# Design review: a minibinder for a Sinorhizobium phasin domain-containing protein

Target sequence: MTKNAEKSLEPLENPFFSHSKAINPHAFEAQKLVDSIFESTTTAGIELTLKTITALQANAEANFSQLQALLEADSPSQVVELQSAFVRKRVDASVDQIRESQALTSKVLVDVSNSFKDFFKQFLAESKAA

Starting binder, 84 residues: SLVEAAMEGASPEEREEIEEDAEEILELIEEGRERFLDSARRAERMMRLYREAFERAASLPGGPPHVRVNVEGYDIFVPNPRAQ

The predicted pose of the binder on its target:
């Protein structure tokens, strides 16, 4: 029972919550589904924001370092080498950043799918007992 | 360097001007780097504090739809996923 050491914490003026849980178990399971999805998506939003900030830091540092290196380059051939290496590193970093975002998206989809599976299992179990 | 290439064939006065401009550009680059990265680090810290506040709110049963959580001396308002 995930209701606190009994759901006696409900307001005195709201007996509806007590009767709702006893009479309409599907409403309780639907609320648990909504809460689970909200938590999963909010957590994913926080993690995506942190990954975005980390990516911005890495990309900015690479850009600033490249500008300094180009100003200090000794020859046209060194400029070509620096720019070629920079493009390659930026492509690799972009691929890594995309993969990290895809992995996070996959985790959220799995978590949401599991929330729906748990809901359906409870829905079917309660319907069968009725 | 690009600075040295620009000075090729330049008069003494042109060389001095090019060197002053190059030094100014390098200083602007370094200042831009420091200001951007400082801002990004502050944003990261605030988001980490928000994450901790949200996790603490999510660990508590019930309560109002938004809660104030103090993390490292900051009062952070987060939605309460356990609101009732």
């Amino acid at each position: 029972m995930t209701k606190n050491a009994e759901k006696s914490l409900e307001p005195l003026e709201n007996p509806f919550f007590s009767h709702s849980k006893a009479i309409n178990p599907h409403a309780f399971e639907a609320q648990k589904l909504v809460d689970s999805i909200f938590e999963s998506t909010t957590t994913a939003g926080i993690e995506l924001t942190l990954k975005t900030i980390t990516a911005l830091q890495a990309n900015a540092e690479a850009n600033f370092s490249q500008l300094q290196a180009l100003l200090e380059a000794d020859s046209p051939s060194q400029v070509v080498e620096l720019q070629s290496a920079f493009v390659r590193k930026r492509v690799d970093a972009s691929v890594d950043q995309i993969r990290e975002s895809q992995a996070l998206t996959s985790k959220v989809l799995v978590d949401v799918s599991n929330s729906f599976k748990d809901f359906f299992k409870q829905f079917l179990a309660e319907s069968k007992a009725a | 360097s690009l600075v040295e290439a620009a000075m090729e064939g330049a008069s003494p006065e042109e060389r001095e001007e090019i060197e002053e401009d190059a030094e100014e550009i390098l200083e602007l680059i370094e200042e831009g780097r420091e200001r951007f990265l400082d801002s990004a680090r502050r944003a990261e810290r605030m988001m980490r504090l928000y994450r901790e506040a949200f996790e603490r709110a999510a660990s508590l049963p019930g309560g109002p739809p938004h809660v104030r959580v103090n993390v490292e001396g900051y009062d952070i308002f987060v939605p309460n996923p356990r609101a009732q």

The site is a long, mostly helical surface where hydrophobic residues such as F38, I46, L50, F64 and L71 lie among acidic and polar ones. The starting binder lays its second helix along this surface. Its N-terminus meets the target loop around A73, and its C-terminal region reaches target F38 and E39. Every structure and binding effect described here is predicted by computation rather than measured.

## Trial 1: E4Y and F36S

With E4Y in the binder's first helix and F36S in its second, the modelled interaction gets stronger than in the starting design. E4 sits near the similarly charged target D74, while Y4 has no consistent partner. Position 36 trades contact with target A60 for a hydrogen bond to Q57. Binder I29 also gains target F64 and L67, and binder R33 a hydrogen bond to S65. Less repulsion or a closer helix fit could each explain the gain. This variant becomes the current lead.

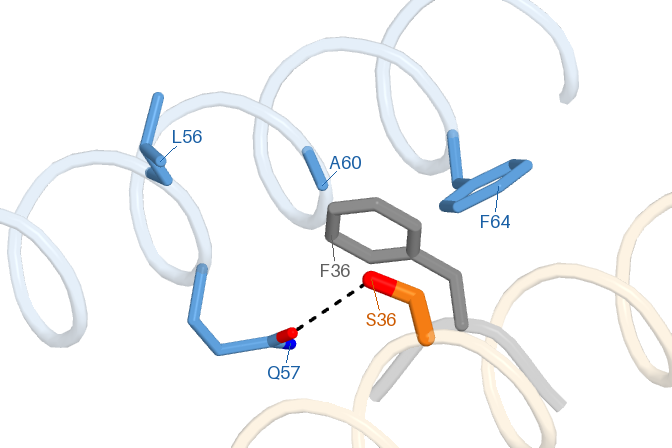
F36S, with the old side chain gray, the new one orange, and target L56, Q57, A60 and F64 blue. Throughout, dashed lines are the polar contacts of just the one model drawn; some don't hold up in repeat predictions, and the text doesn't count them.

## Trial 2: I25A and A40N

Pairing I25A with A40N, both in the second helix, makes the modelled interaction far weaker. In the current lead, I25 grazes target L71 and A40 rests against target Q57. The variant cannot be placed reliably, so contacts cannot show which replacement is responsible. Neither is kept.

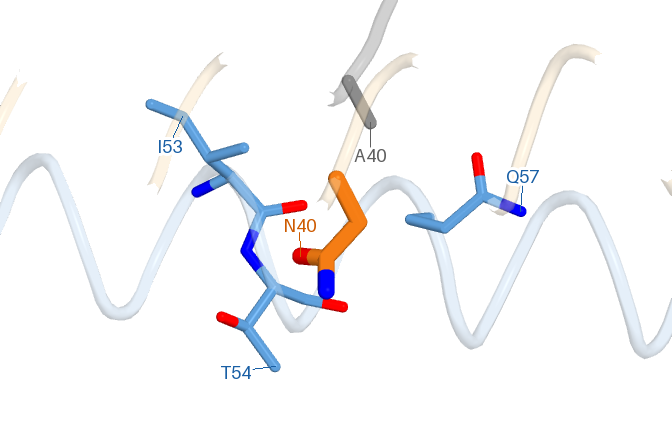
A40N near target I53, T54 and Q57, with the variant overlaid on the earlier pose.

## Trial 3: I25A and A43D

When I25A accompanies A43D, also in the second helix, the modelled interaction is much weaker. Binder A43 lies against target I53, and a charge may be costly beside that hydrophobic side chain in this arrangement. Without a dependable pose, that remains a guess. The current lead stands.

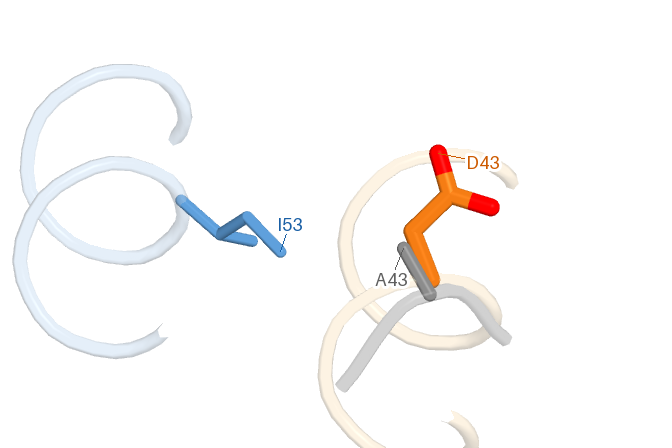
A43D beside target I53.

## Trial 4: A43D and Y74H

A43D with Y74H, in the binder's second strand, sharply weakens the modelled interaction. The original residues touch target I53 and M1 respectively, but the variant's placement is too uncertain to read. A43D is a suspect because the previous trial shares it, though it is not tested alone. Both replacements are dropped.

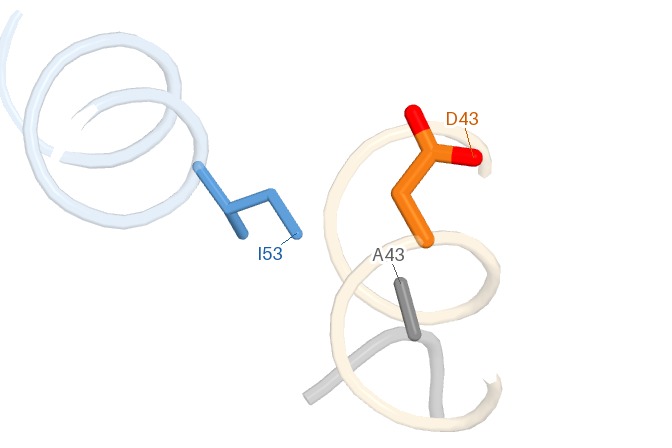
The A43D replacement and target I53.

## Trial 5: A22K and A40N

The second-helix replacements A22K and A40N strengthen the modelled interaction. K22 reaches target L71, which alanine only brushes, plausibly using the hydrocarbon part of lysine. N40 retains contact with target Q57 and both touches I53 and hydrogen-bonds to its backbone. The pose shifts, bringing binder S36 against target F64 and easing binder A43 away from I53. Both replacements enter the current lead, and A40N is evidently not harmful in every setting.

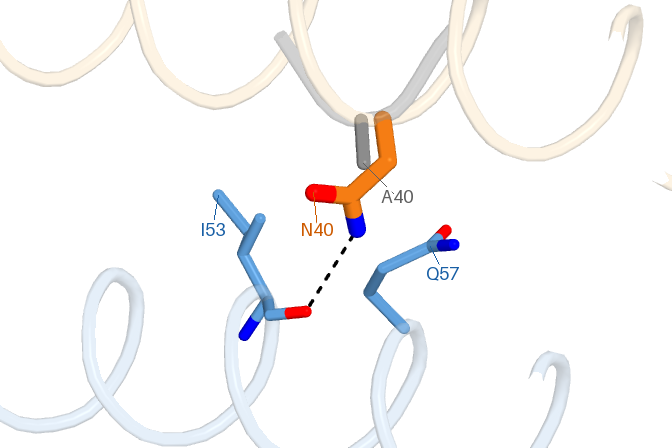
A40N with target I53 and Q57.

## Trial 6: D21L and A43D

After D21L and A43D in the second helix, the modelled interaction is about the same. Position 21 has no lasting target contact with either side chain, and position 43 only skims target I53. The shifted pose may now leave room for aspartate. The current lead is unchanged.

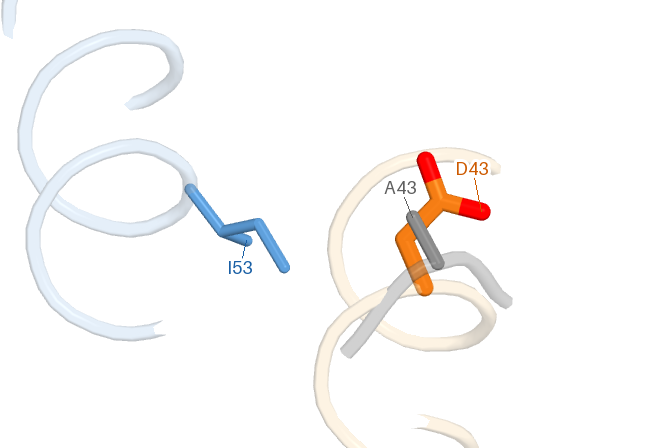
A43D shown with target I53.

## Trial 7: Y4A and G32M

Y4A and G32M give a weaker modelled interaction. Neither residue at position 4 holds a steady contact. In the second helix, M32 presses against target F64, which glycine hardly reaches. Binder L26 and I29 gain target Q68, while binder S1 loses E72. Added contact is thus no guarantee of improvement, and the contacts do not identify the cause. The pair is discarded.

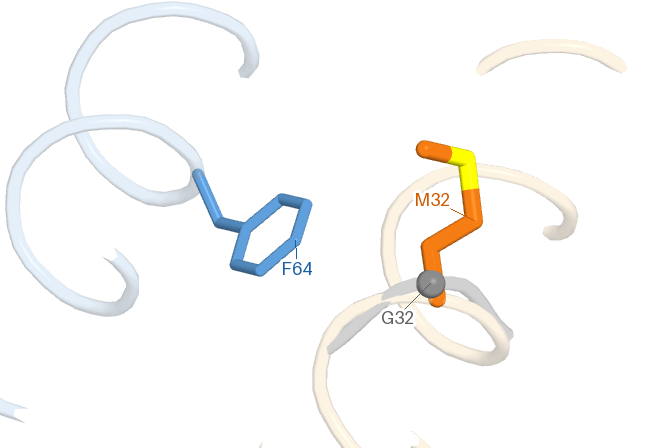
G32M next to target F64.

## Trial 8: S1A and R82E

The modelled interaction with S1A and R82E, in loops at opposite ends of the binder, is weaker. Position 1 leaves target E72 and A73 for V79, moving its backbone hydrogen bond from A73 to L70. R82E replaces a salt bridge to target E39 with a negative charge near D35 and E39. That repulsion is a likely cost, although binder S36 and N40 also lose their hydrogen bonds. The current lead stays.

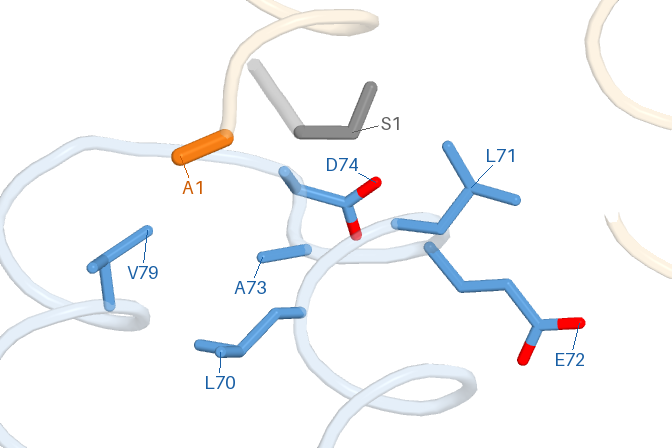
S1A among target L70, L71, E72, A73, D74 and V79.

## Trial 9: I25A and A43D

Applied to the current lead, I25A and A43D make the modelled interaction stronger. A25 largely withdraws from target L71, while D43 settles against target I53. Binder L26 gains target Q68, and binder S1 and K22 lose contact with E72 and L71 respectively. These contacts offer no clear explanation. The same pair fares very poorly in trial 3, so its effect depends on the intervening A22K and A40N, perhaps through the shifted pose. Both replacements are carried forward.

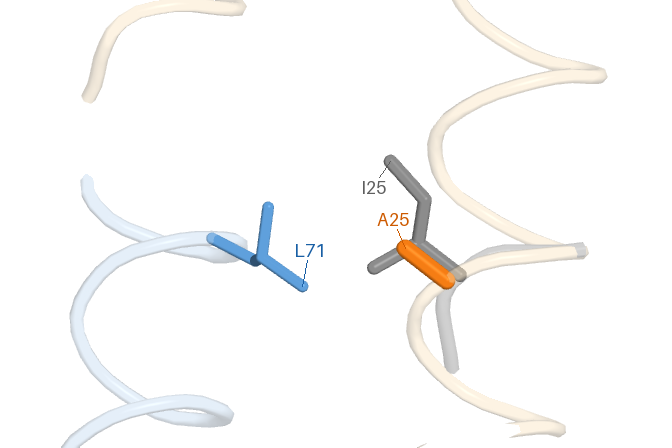
I25A beside target L71.

## Trial 10: S36Q and R51S

S36Q and R51S, both in the second helix, weaken the modelled interaction. Q36 touches target A60 and F64 but lacks serine's hydrogen bond to Q57. S51 keeps target I46 while giving up arginine's contact with L50 and salt bridge to E47. Binder N40 also loses its bond to the target backbone. Either replacement could be costly, and neither is retained.

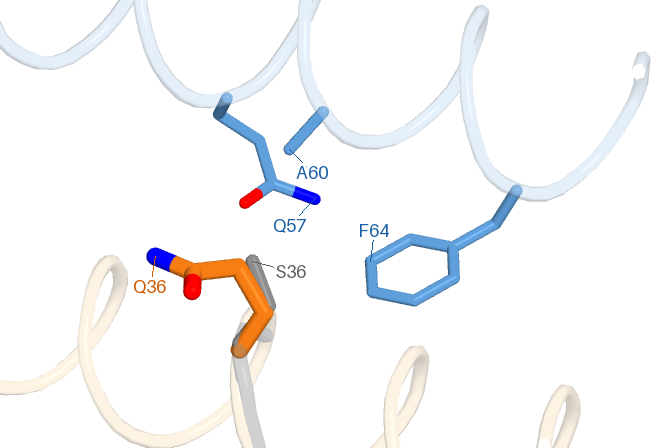
S36Q with target Q57, A60 and F64.

## Trial 11: G32V and R51H

With G32V and R51H, the modelled interaction becomes far weaker. V32 meets target F64, and H51 holds target I46 but loses L50 and E47. New contacts from binder I29 to target Q68 and binder R48 to target L50 do not compensate. Histidine probably lacks the reach and charge of arginine, and bulk at position 32 may add a penalty. The current lead remains.

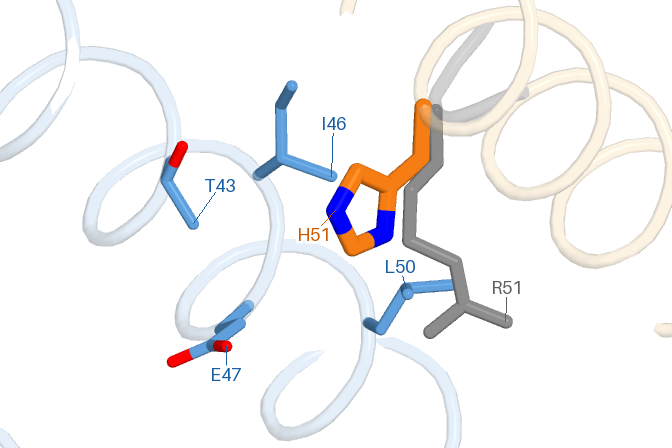
R51H near target T43, I46, E47 and L50.

## Trial 12: L37V and N40A

L37V and N40A, midway along the second helix, leave the modelled interaction essentially unchanged. The shorter V37 scarcely reaches target Q57. A40 still touches Q57 but cannot make asparagine's hydrogen bond to the I53 backbone, and binder S36 loses target F64. That hydrogen bond therefore seems dispensable in this setting. The variant is not adopted.

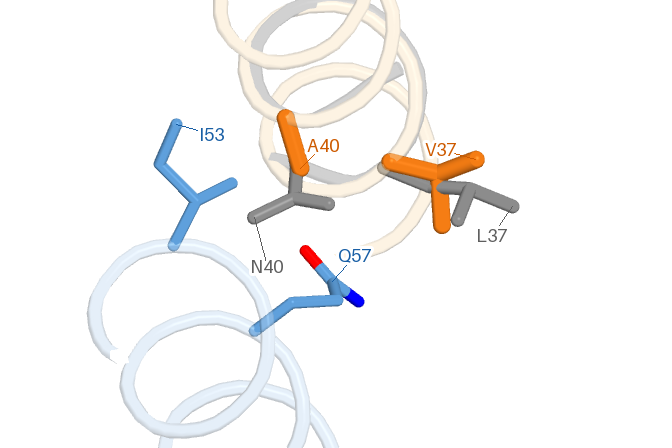
N40A and L37V with target I53 and Q57.

## Trial 13: L26A and R48L

Combining L26A and R48L in the second helix makes no appreciable difference to the modelled interaction. A26 loses target Q68 and most of its contact with L71, whereas L48 fits more closely against target L50 than arginine does. Binder K22 regains target L71 and forms a salt bridge with E72. Gains and losses may cancel, and the current lead is kept.

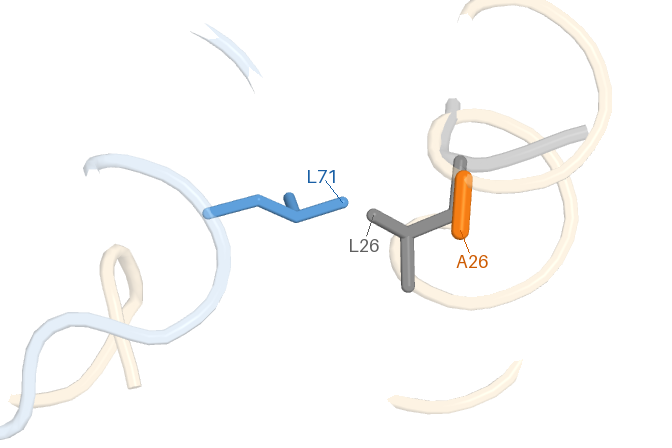
L26A beside target L71, with the old binder overlaid on the new pose.

## Trial 14: R33Q and A83S

R33Q in the second helix and A83S in the C-terminal loop yield a weaker modelled interaction. Q33 preserves contact with target F64 and a hydrogen bond to Q68, but loses the E61 salt bridge and S65 hydrogen bond. S83 just brushes target D35, where alanine has no steady partner. Elsewhere, binder I29 gains Q68, S36 loses F64, and N40 switches its hydrogen bond from I53 to Q57. The missing positive charge is a plausible cause. Neither replacement is kept.

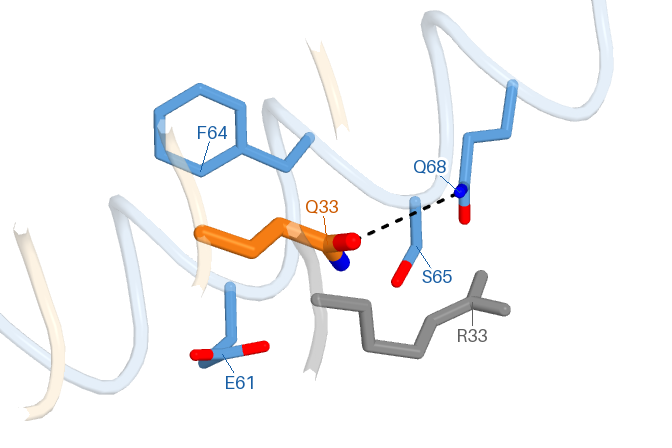
R33Q with target E61, F64, S65 and Q68.

## Trial 15: V3I and R51K

Following V3I in the first helix and R51K, the modelled interaction holds about level. Either residue at position 3 only grazes target L71. K51 loses target L50 but retains I46 and the E47 salt bridge, suggesting that charge matters more here than contact with L50. The current lead is not replaced.

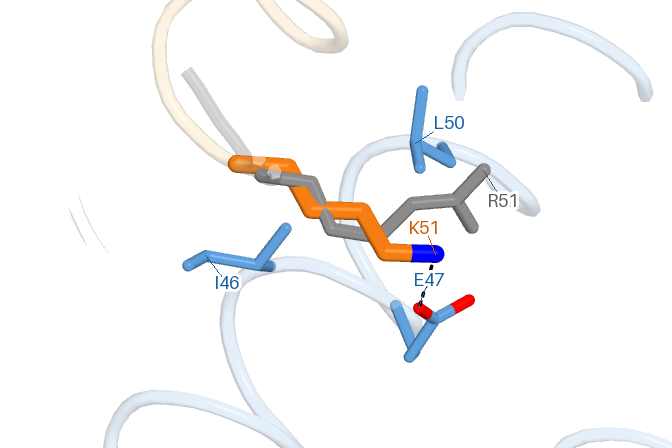
R51K near target I46, E47 and L50.

## Trial 16: N40D and R51N

N40D and R51N greatly weaken the modelled interaction. D40 stays against target Q57, but its carboxylate cannot donate a hydrogen bond to the I53 backbone. N51 keeps only target I46, which binder F54 no longer touches. Since trial 12 tolerates losing that hydrogen bond, the missing E47 salt bridge or the new negative charge is a likelier cause. The pair is set aside.

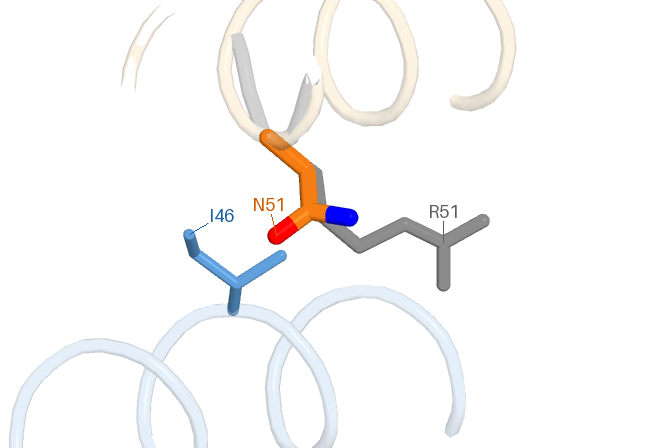
R51N beside target I46, with the old binder superimposed on the new pose.

## The best design and what the target favors

The best design comes from trial 9 and carries E4Y, A22K, I25A, F36S, A40N and A43D. Its modelled interaction is far stronger than the starting binder's, and its interface is predicted with confidence.

Final sequence: SLVYAAMEGASPEEREEIEEDKEEALELIEEGRERSLDSNRRDERMMRLYREAFERAASLPGGPPHVRVNVEGYDIFVPNPRAQ

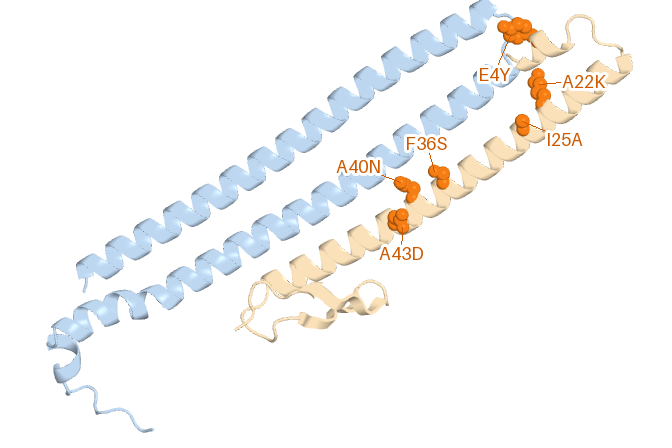
The final complex, with the target pale blue, the binder pale orange and side chains that differ from the start as orange spheres.

The predictions favor a long helix that covers the target's hydrophobic residues. Binder L26 and I29 cover target L71, L67 and F64, while binder M47, Y50 and F54 gather around target I46. Beyond the helix, binder P79 and P81 meet target F38, and Y4 now lies against target D74, S75 and P76. Most of these positions are untested by replacement.

Long, positive side chains appear favored at binder positions 33, 51 and 82, opposite target E61, E47 and E39. Every variant that loses one of these salt bridges is predicted to bind more weakly, although each carries a second replacement. Lysine is tolerated at 51.

Near the middle of the helix, the predictions lean toward glycine at 32, serine at 36, and asparagine or alanine at 40. They argue against bulk at 32 and acidic residues at 40 or 82, again on evidence from paired replacements. Alanine at 25 with aspartate at 43 is favored only once K22 and N40 are present, so avoid transferring that pair on its own.